Engineer: The target is UPF0291 protein lin0497 from Listeria innocua serovar 6a.

Target sequence: MKLLLKNINELAAKQKSEGLTAFEKERQAALRQEYLKKIRGTVQDNLHHVTIIDPLGDDVTPKKLKEIQAELRG

Starting minibinder sequence: SPTMRDIVEEMLNLLEVNSLEELVRVLKRIIRLIKAVKGPEAKKIADKGEKKLEAAEEKEDYDVVIRTEIHENIIRIVNQ

Predicted complex (target, then binder):
């Protein structure tokens, strides 16, 4: 999301020019973890309904993905 | 030879990343699979992403993945 990226970029610029306080380092770590959570959510949303059928007609969808999809149904 | 199943398995690895370094490593593997599975247009986009990720690793500037939103380009390619 744009606000998250803006905040991360501002801290990166400050780190380069002045360095970060301990509080700002903790904030940077938290923002990076928030970014990773957004990535994981986006990936899960894109994989939610994926089924892979090979040219022979067999379902080769990874078992881990089928387990995740079953959990979402719930 | 690599298939869409291989790409999906690496996408699942993205669900478990806990650092920007891990994210870059997994995205690089996905990019390489895209280049083997997808057509020339997707390969050109993947080549650009790979160059950015390799430069990021060389400089240890992993925030570049955030600034460039490479993950969105990769997800778009996989969905094509």
């Amino acid at each position: 999301m744009k606000l998250l990226l803006k905040n991360i970029n501002e801290l990166a610029a400050k780190q380069k020019s002045e360095g970060l306080t301990a509080f700002e380092k903790e904030r940077q770590a938290a923002l990076r973890q928030e970014y990773l959570k957004k990535i994981r959510g986006t990936v899960q949303d894109n994989l939610h309904h994926v089924t892979i059928i090979d040219p022979l007609g067999d379902d080769v969808t990874p078992k881990k993905l089928k387990e995740i999809q079953a959990e979402l149904r719930g | 030879s690599p298939t869409m199943r291989d790409i999906v398995e690496e996408m699942l690895n993205l669900l478990e990343v806990n650092s920007l370094e891990e994210l870059v490593r997994v995205l690089k593997r996905i990019i390489r699979l895209i280049k083997a599975v997808k057509g020339p247009e997707a390969k050109k986009i993947a080549d650009k992403g790979e160059k950015k990720l390799e430069a990021a690793e060389e400089k240890e500037d992993y925030d570049v993945v955030i600034r460039t939103e490479i993950h969105e380009n990769i997800i778009r390619i996989v969905n094509q």

Analyst: Every structure and binding outcome here is a computational prediction, not an assay result.

Engineer: What happens when the binder takes L15T and L23V?

Analyst: Predicted binding is slightly reduced, so the starting design remains the current lead. In binder helix 1, Leu15 rests against target Arg40, Val43 and Gln44. Threonine loses Gln44, though it hydrogen-bonds to target Arg40 and Lys64. In helix 2, Val23 only grazes target Leu36, which leucine packed against. The shorter side chains may cover the target less well.

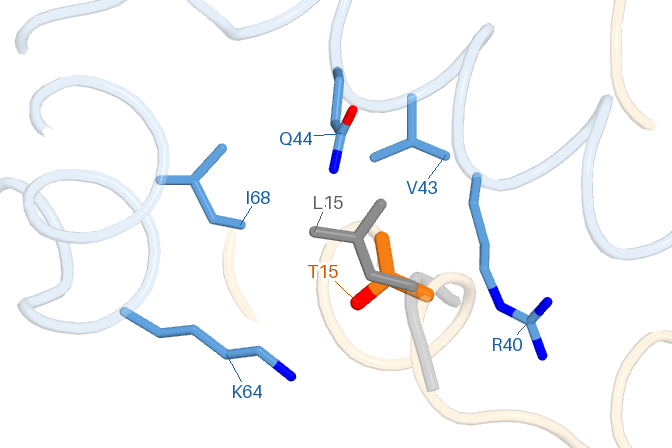
L15T beside target Arg40, Val43, Gln44 and Lys64, with the old side chain gray, the new one orange and target residues blue. Here and below, any dashes link polar atoms that lie close in one sampled model; some don't hold up in repeat predictions, and the text doesn't count them.

Engineer: What about T3S, H71L and N79L?

Analyst: Predicted affinity increases slightly, and this becomes the current lead. In binder helix 4, Leu71 gives up histidine's contacts with target Tyr35 but stays against Ile39. Binder Leu79 replaces a hydrogen bond to target Asn46 with packing, while position 3 has no steady contact. Leucine may suit the nonpolar Ile39 better, but no mutation is isolated.

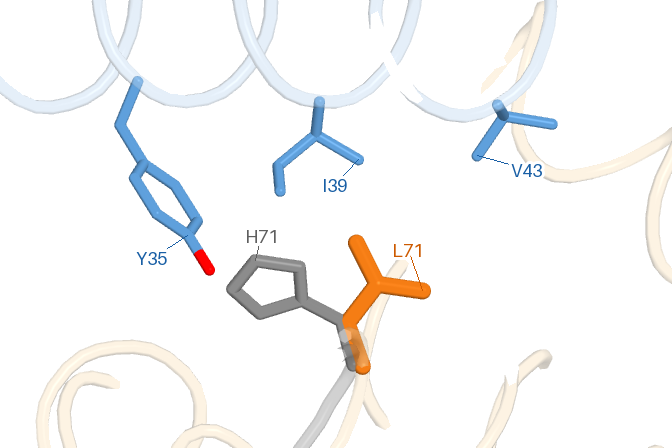
H71L with target Tyr35, Ile39 and Val43.

Engineer: How do E16D and L79K fare?

Analyst: They are predicted to be tolerated, but are not kept. The binder's shorter Asp16 loses the salt bridge to target Lys64, while its Lys79 both packs and hydrogen-bonds with target Asn46. Loss and gain may offset each other.

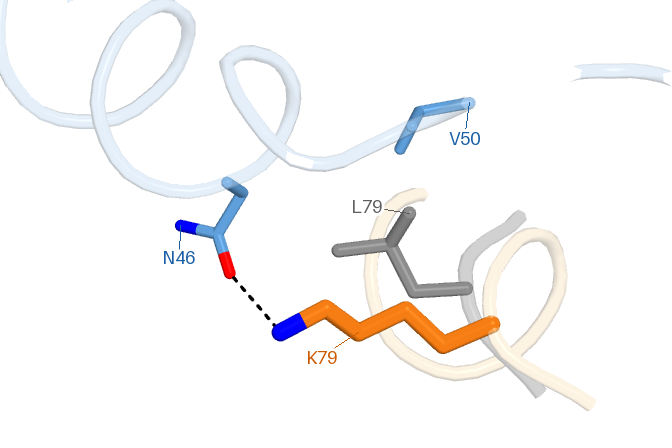
L79K with target Asn46 and Val50.

Engineer: And E60D alone?

Analyst: Predicted binding is unchanged, and the current lead stands. Neither acidic side chain at this binder loop position makes a lasting target contact, which probably explains the indifference.

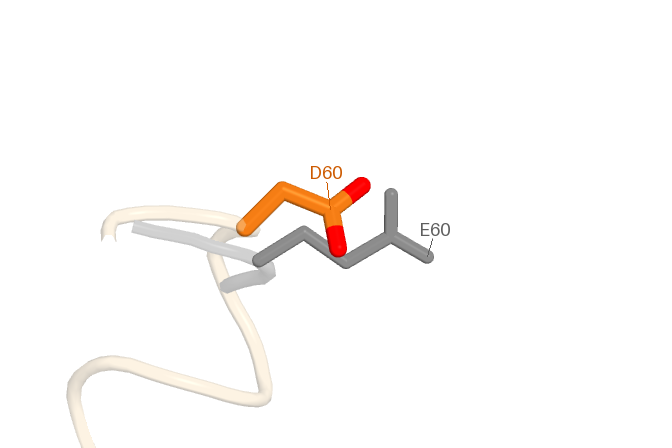
E60D, with no target residue near enough to draw.

Engineer: What do L15M and E16D do together?

Analyst: Predicted affinity holds level, so neither is adopted. Binder Met15 keeps target Arg40 and Val43, trades Gln44 for Ile68, and adds a backbone hydrogen bond to Arg40. Binder Asp16 retains the salt bridge to target Lys64 this time. Flexible, nonpolar methionine seems a reasonable substitute for leucine.

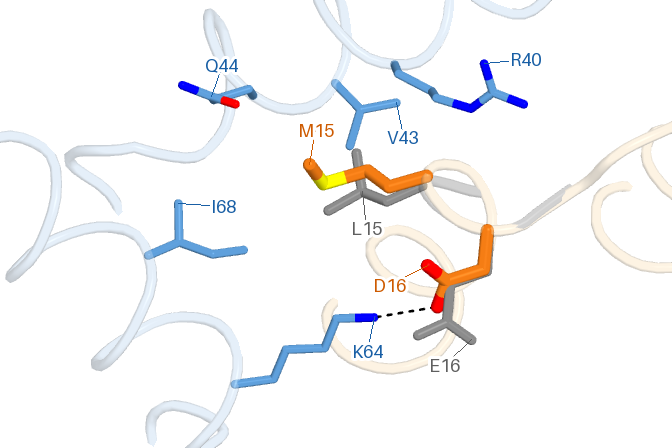
L15M and E16D with target Arg40, Val43, Gln44, Lys64 and Ile68.

Engineer: Suppose the mutations are S19M and R67H?

Analyst: Predicted binding is about the same, and the current lead stays. Binder loop residue 19 only brushes target Leu36 either way. In helix 4, His67 adds a hydrogen bond to target Asn9 and removes arginine's positive charge from beside target Lys16. That looks chemically favorable, yet the variant gains nothing overall.

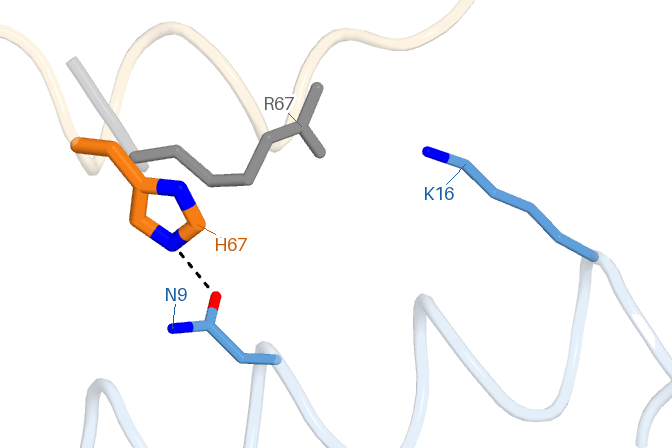
R67H with target Asn9 and Lys16.

Engineer: How about E16Y, N18D and L20P?

Analyst: The set is predicted to be tolerated, without being carried forward. Binder Tyr16 replaces the salt bridge to target Lys64 with packing and a hydrogen bond, and loop residue Asp18 gains a salt bridge to target Arg40. In binder helix 2, Pro20 loses most of leucine's contact with target Arg32, Tyr35 and Leu36. The new interactions may compensate.

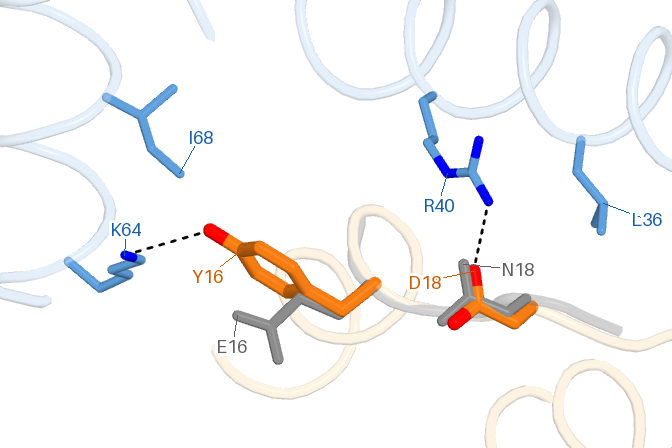
N18D and E16Y with target Leu36, Arg40, Lys64 and Ile68.

Engineer: What comes of I31L and V65I?

Analyst: This variant is predicted to bind more tightly and becomes the current lead. Binder residue 31, in helix 2, has no steady target contact, and residue 65, in helix 4, only skims target Tyr35 before and after. Binder Leu71 now reaches target Val43. The helices may settle differently, but the mutated residues' own contacts don't explain the gain.

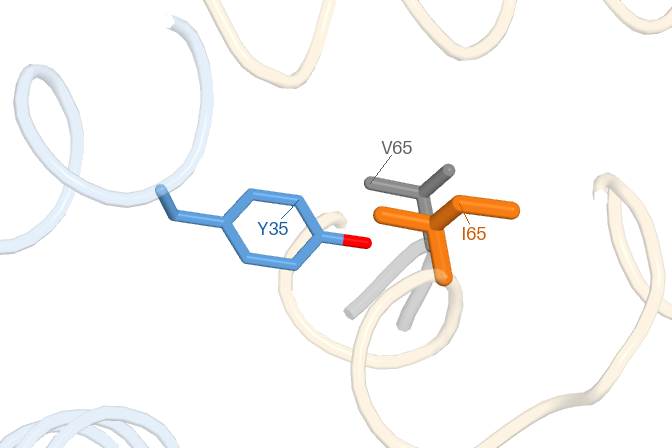
V65I with target Tyr35.

Engineer: And M4A, N18T and R67D?

Analyst: Predicted binding is unchanged, so none is retained. Binder residue 4 still hardly meets target Ile52, and binder Asp67 gains a backbone hydrogen bond to target Tyr35. The binder's Thr18 preserves the hydrogen bond to target Gln33, plausibly because that bond uses the binder's backbone and needs no particular side chain.

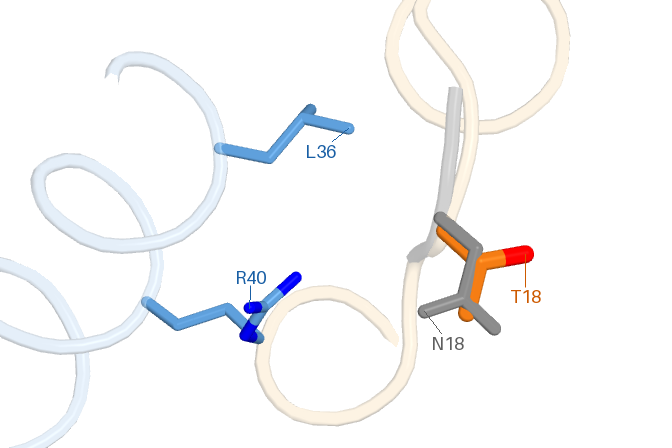
N18T with target Leu36 and Arg40.

Engineer: What is the effect of I66Y and L71Y?

Analyst: Predicted affinity decreases, and the pair is dropped. Binder Tyr66 meets target Leu5, Ile8 and Tyr35, just as isoleucine does. Binder Tyr71 adds hydrogen bonds to target Thr42, Val43 and Asn46, but the binder's Leu12, Leu15 and Leu20 each lose some packing. The larger rings may disturb the overall fit more than the new bonds repay.

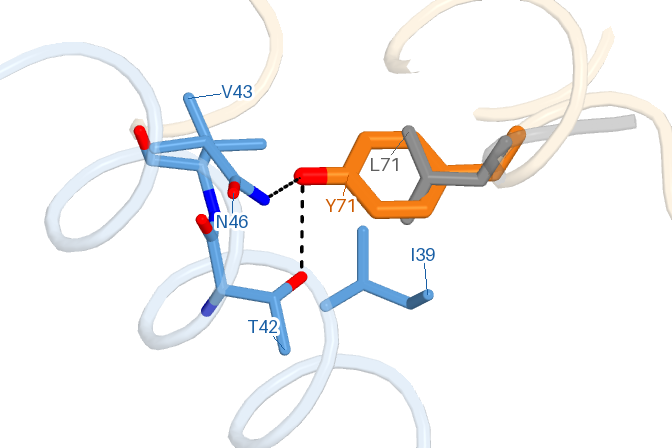
L71Y with target Ile39, Thr42, Val43 and Asn46.

Engineer: How do L14V and I66L compare with the current lead?

Analyst: They are predicted to be tolerated but don't displace it. In binder helix 1, Val14 still touches target Val43, and in helix 4, Leu66 keeps target Leu5, Ile8 and Tyr35. These aliphatic swaps appear to preserve the same nonpolar fit.

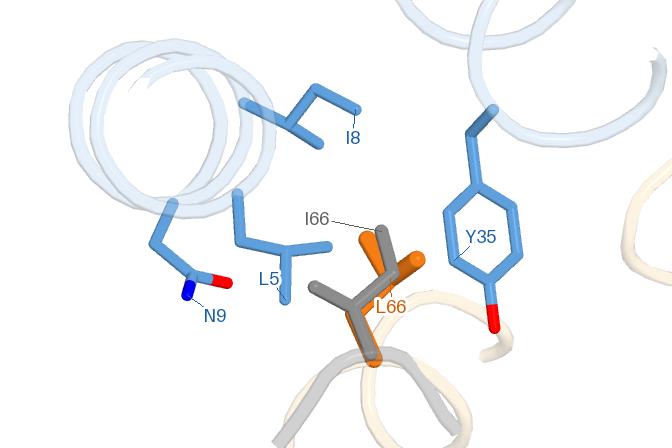
I66L with target Leu5, Ile8, Asn9 and Tyr35.

Engineer: What about S19W and L71W?

Analyst: Predicted binding is greatly reduced, so neither is kept. Binder Trp19 makes only glancing contact. Binder Trp71 adds target Thr42 to Ile39 and Val43, while the binder's Met11, Leu15 and Leu20 lose contacts. The resemblance to the Tyr71 variant suggests that a large ring here unsettles the interface, though neither variant isolates it.

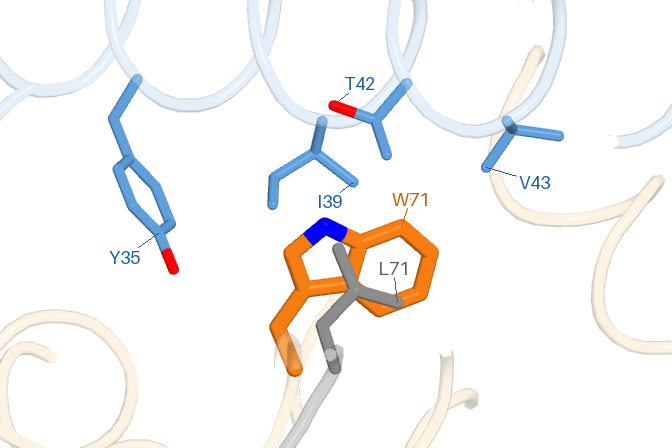
L71W with target Tyr35, Ile39, Thr42 and Val43.

Engineer: And V17Y with L20Q?

Analyst: That variant is predicted to bind far more weakly and is set aside. Binder loop residue Tyr17 gains packing against target Leu36 and Ile39, while the binder's polar Gln20 keeps only target Arg32. Binder Met11 and Leu12 both lose target Leu47. Since the Pro20 variant tolerates lost packing at position 20, the bulk of Tyr17 or the polarity of Gln20 may matter more.

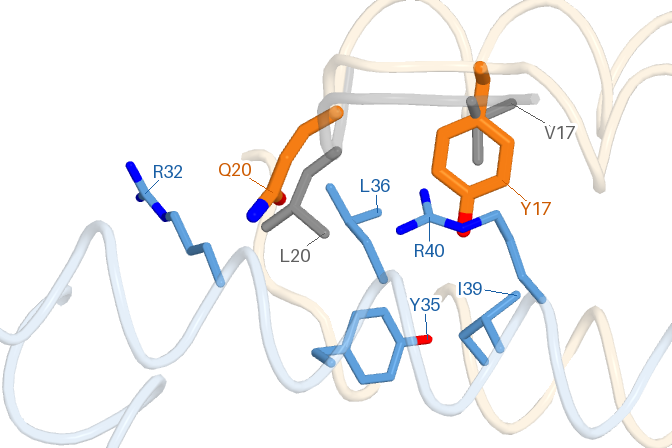
V17Y and L20Q with target Arg32, Tyr35, Leu36, Ile39 and Arg40.

Engineer: What do L12W and L79N give?

Analyst: They are predicted to be severely damaging, and the current lead stays. In binder helix 1, Leu12 sits among target Leu47, Lys64 and Leu65. Tryptophan loses both leucines and reaches target Ile68, and binder Arg5 lets go of target Val60. Binder Asn79 scarcely contacts target Asn46, but it restores the starting residue, so a poorly fitting Trp12 is the likelier cause.

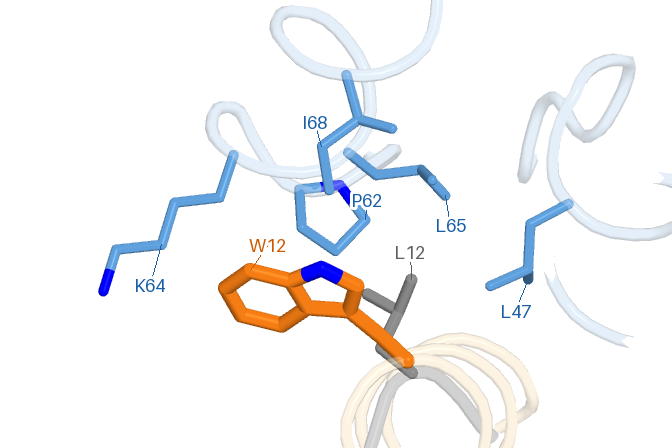
L12W with target Leu47, Pro62, Lys64, Leu65 and Ile68.

Engineer: How does a variant with R5W, M11L and L20F do?

Analyst: Predicted binding is reduced, and it is not adopted. In binder helix 1, Trp5 keeps target Val60 and Pro62 and adds Ile52. Binder Leu11 still meets target Leu47, and binder Phe20 keeps leucine's partners. These contacts don't explain the decline, though elsewhere binder Leu12 loses target Lys64 and binder Leu71 loses target Val43.

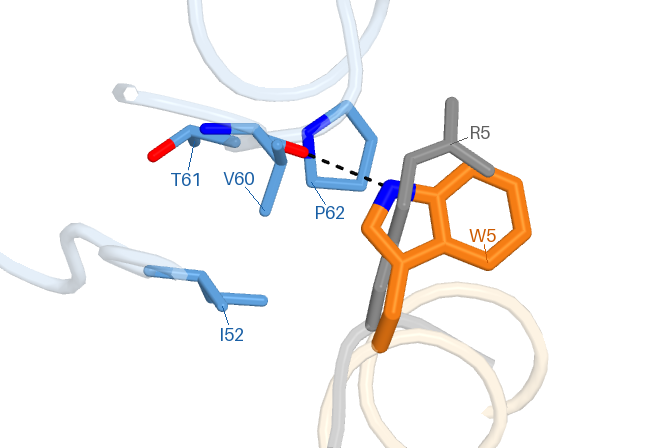
R5W with target Ile52, Val60, Thr61 and Pro62.

Engineer: What does I66V do alone?

Analyst: It is predicted to be slightly advantageous and joins the current lead. Binder Ile66 lies against target Leu5, Ile8 and Tyr35, whereas the smaller valine has no steady contact in the new pose. Losing packing doesn't explain a gain, but this end of helix 4 may now sit differently.

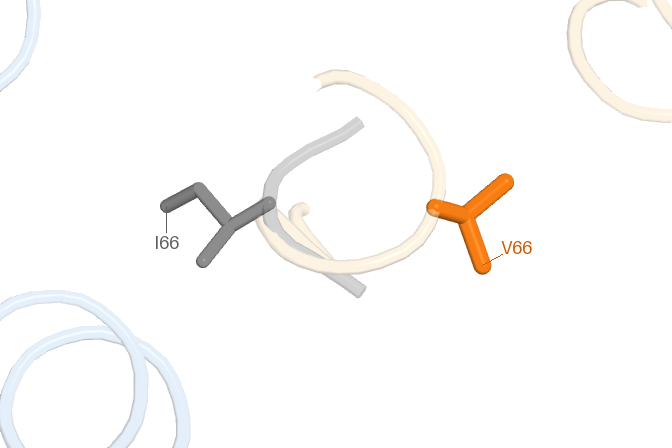
I66V, with the old binder laid onto the new pose and no target residue near enough to draw.

Engineer: And A56M with R67I?

Analyst: Predicted binding is improved, making this the current lead. Binder residue 56, in helix 3, has no stable target contact, and residue 67 only grazes target Tyr35 in either form. Direct contacts offer no explanation, although an effect on the binder's own packing is possible.

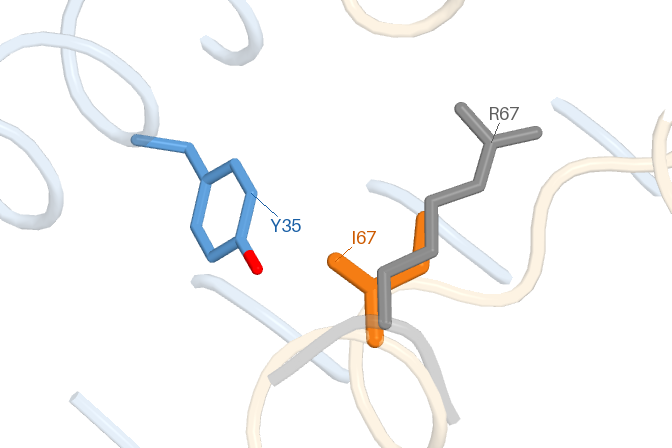
R67I with target Tyr35.

Engineer: What happens with D63T, V64Q and I65T?

Analyst: Predicted affinity is essentially unchanged, so they are left out. Binder Thr63 loses the hydrogen bond to target Asn9, while binder Thr65 makes one in place of packing against target Leu5. Binder Val64 covers target Leu5, Ile8 and Tyr35 in the current lead, and glutamine keeps the latter two. This region seems to accept polar replacements.

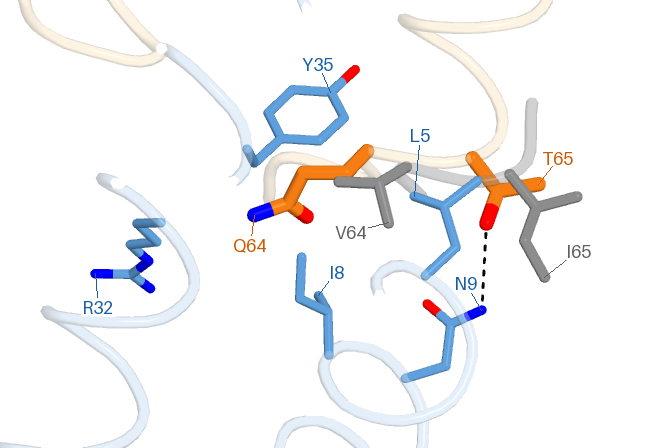
V64Q and I65T with target Leu5, Ile8, Asn9, Arg32 and Tyr35.

Engineer: Which design is best overall?

Analyst: The one carrying T3S, I31L, A56M, V65I, I66V, R67I, H71L and N79L. It is predicted to bind far more tightly than the start, with a confidently modelled interface.

Final sequence: SPSMRDIVEEMLNLLEVNSLEELVRVLKRILRLIKAVKGPEAKKIADKGEKKLEAMEEKEDYDVIVITEILENIIRIVLQ

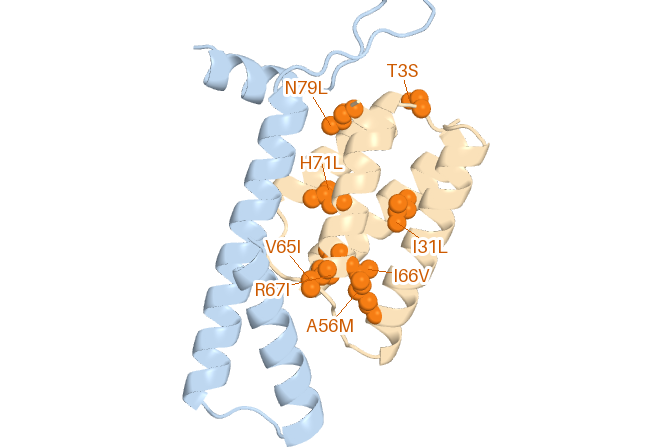
The final complex, with the target pale blue, the binder pale orange and side chains that differ from the start as orange spheres.

Engineer: So what does this target want from a binder?

Analyst: The predictions favor moderately sized aliphatic side chains across the interface. In binder helix 1, Val8 meets target Ile52 and Pro62, Leu12 meets target Leu47, Pro62 and Leu65, and Leu14 and Leu15 share target Val43. Binder Leu20 and Leu23 cover target Arg32, Tyr35 and Leu36. In binder helix 4, Val64 occupies the target's Leu5, Ile8 and Tyr35 patch, Leu71 lies on target Ile39 and Val43, and Ile75 and Leu79 meet target Asn46.

Polar links accompany that packing. Binder Arg5 bonds to the backbone of target Val60, and the binder's backbone at 17 and 18 bonds to target Arg40 and Gln33. Binder Asp63 and Thr68 bond to target Asn9 and Tyr35, respectively. Binder Glu16 pairs with target Lys64, though that salt bridge appears replaceable.

The predictions disfavor variants with large aromatics at binder positions 12, 17 or 71, or with glutamine or phenylalanine at 20, although each comes with other mutations. They favor preserving the fit of the whole surface over adding contacts at one spot, and they reward some nonpolar substitutions at or beyond the interface's edge.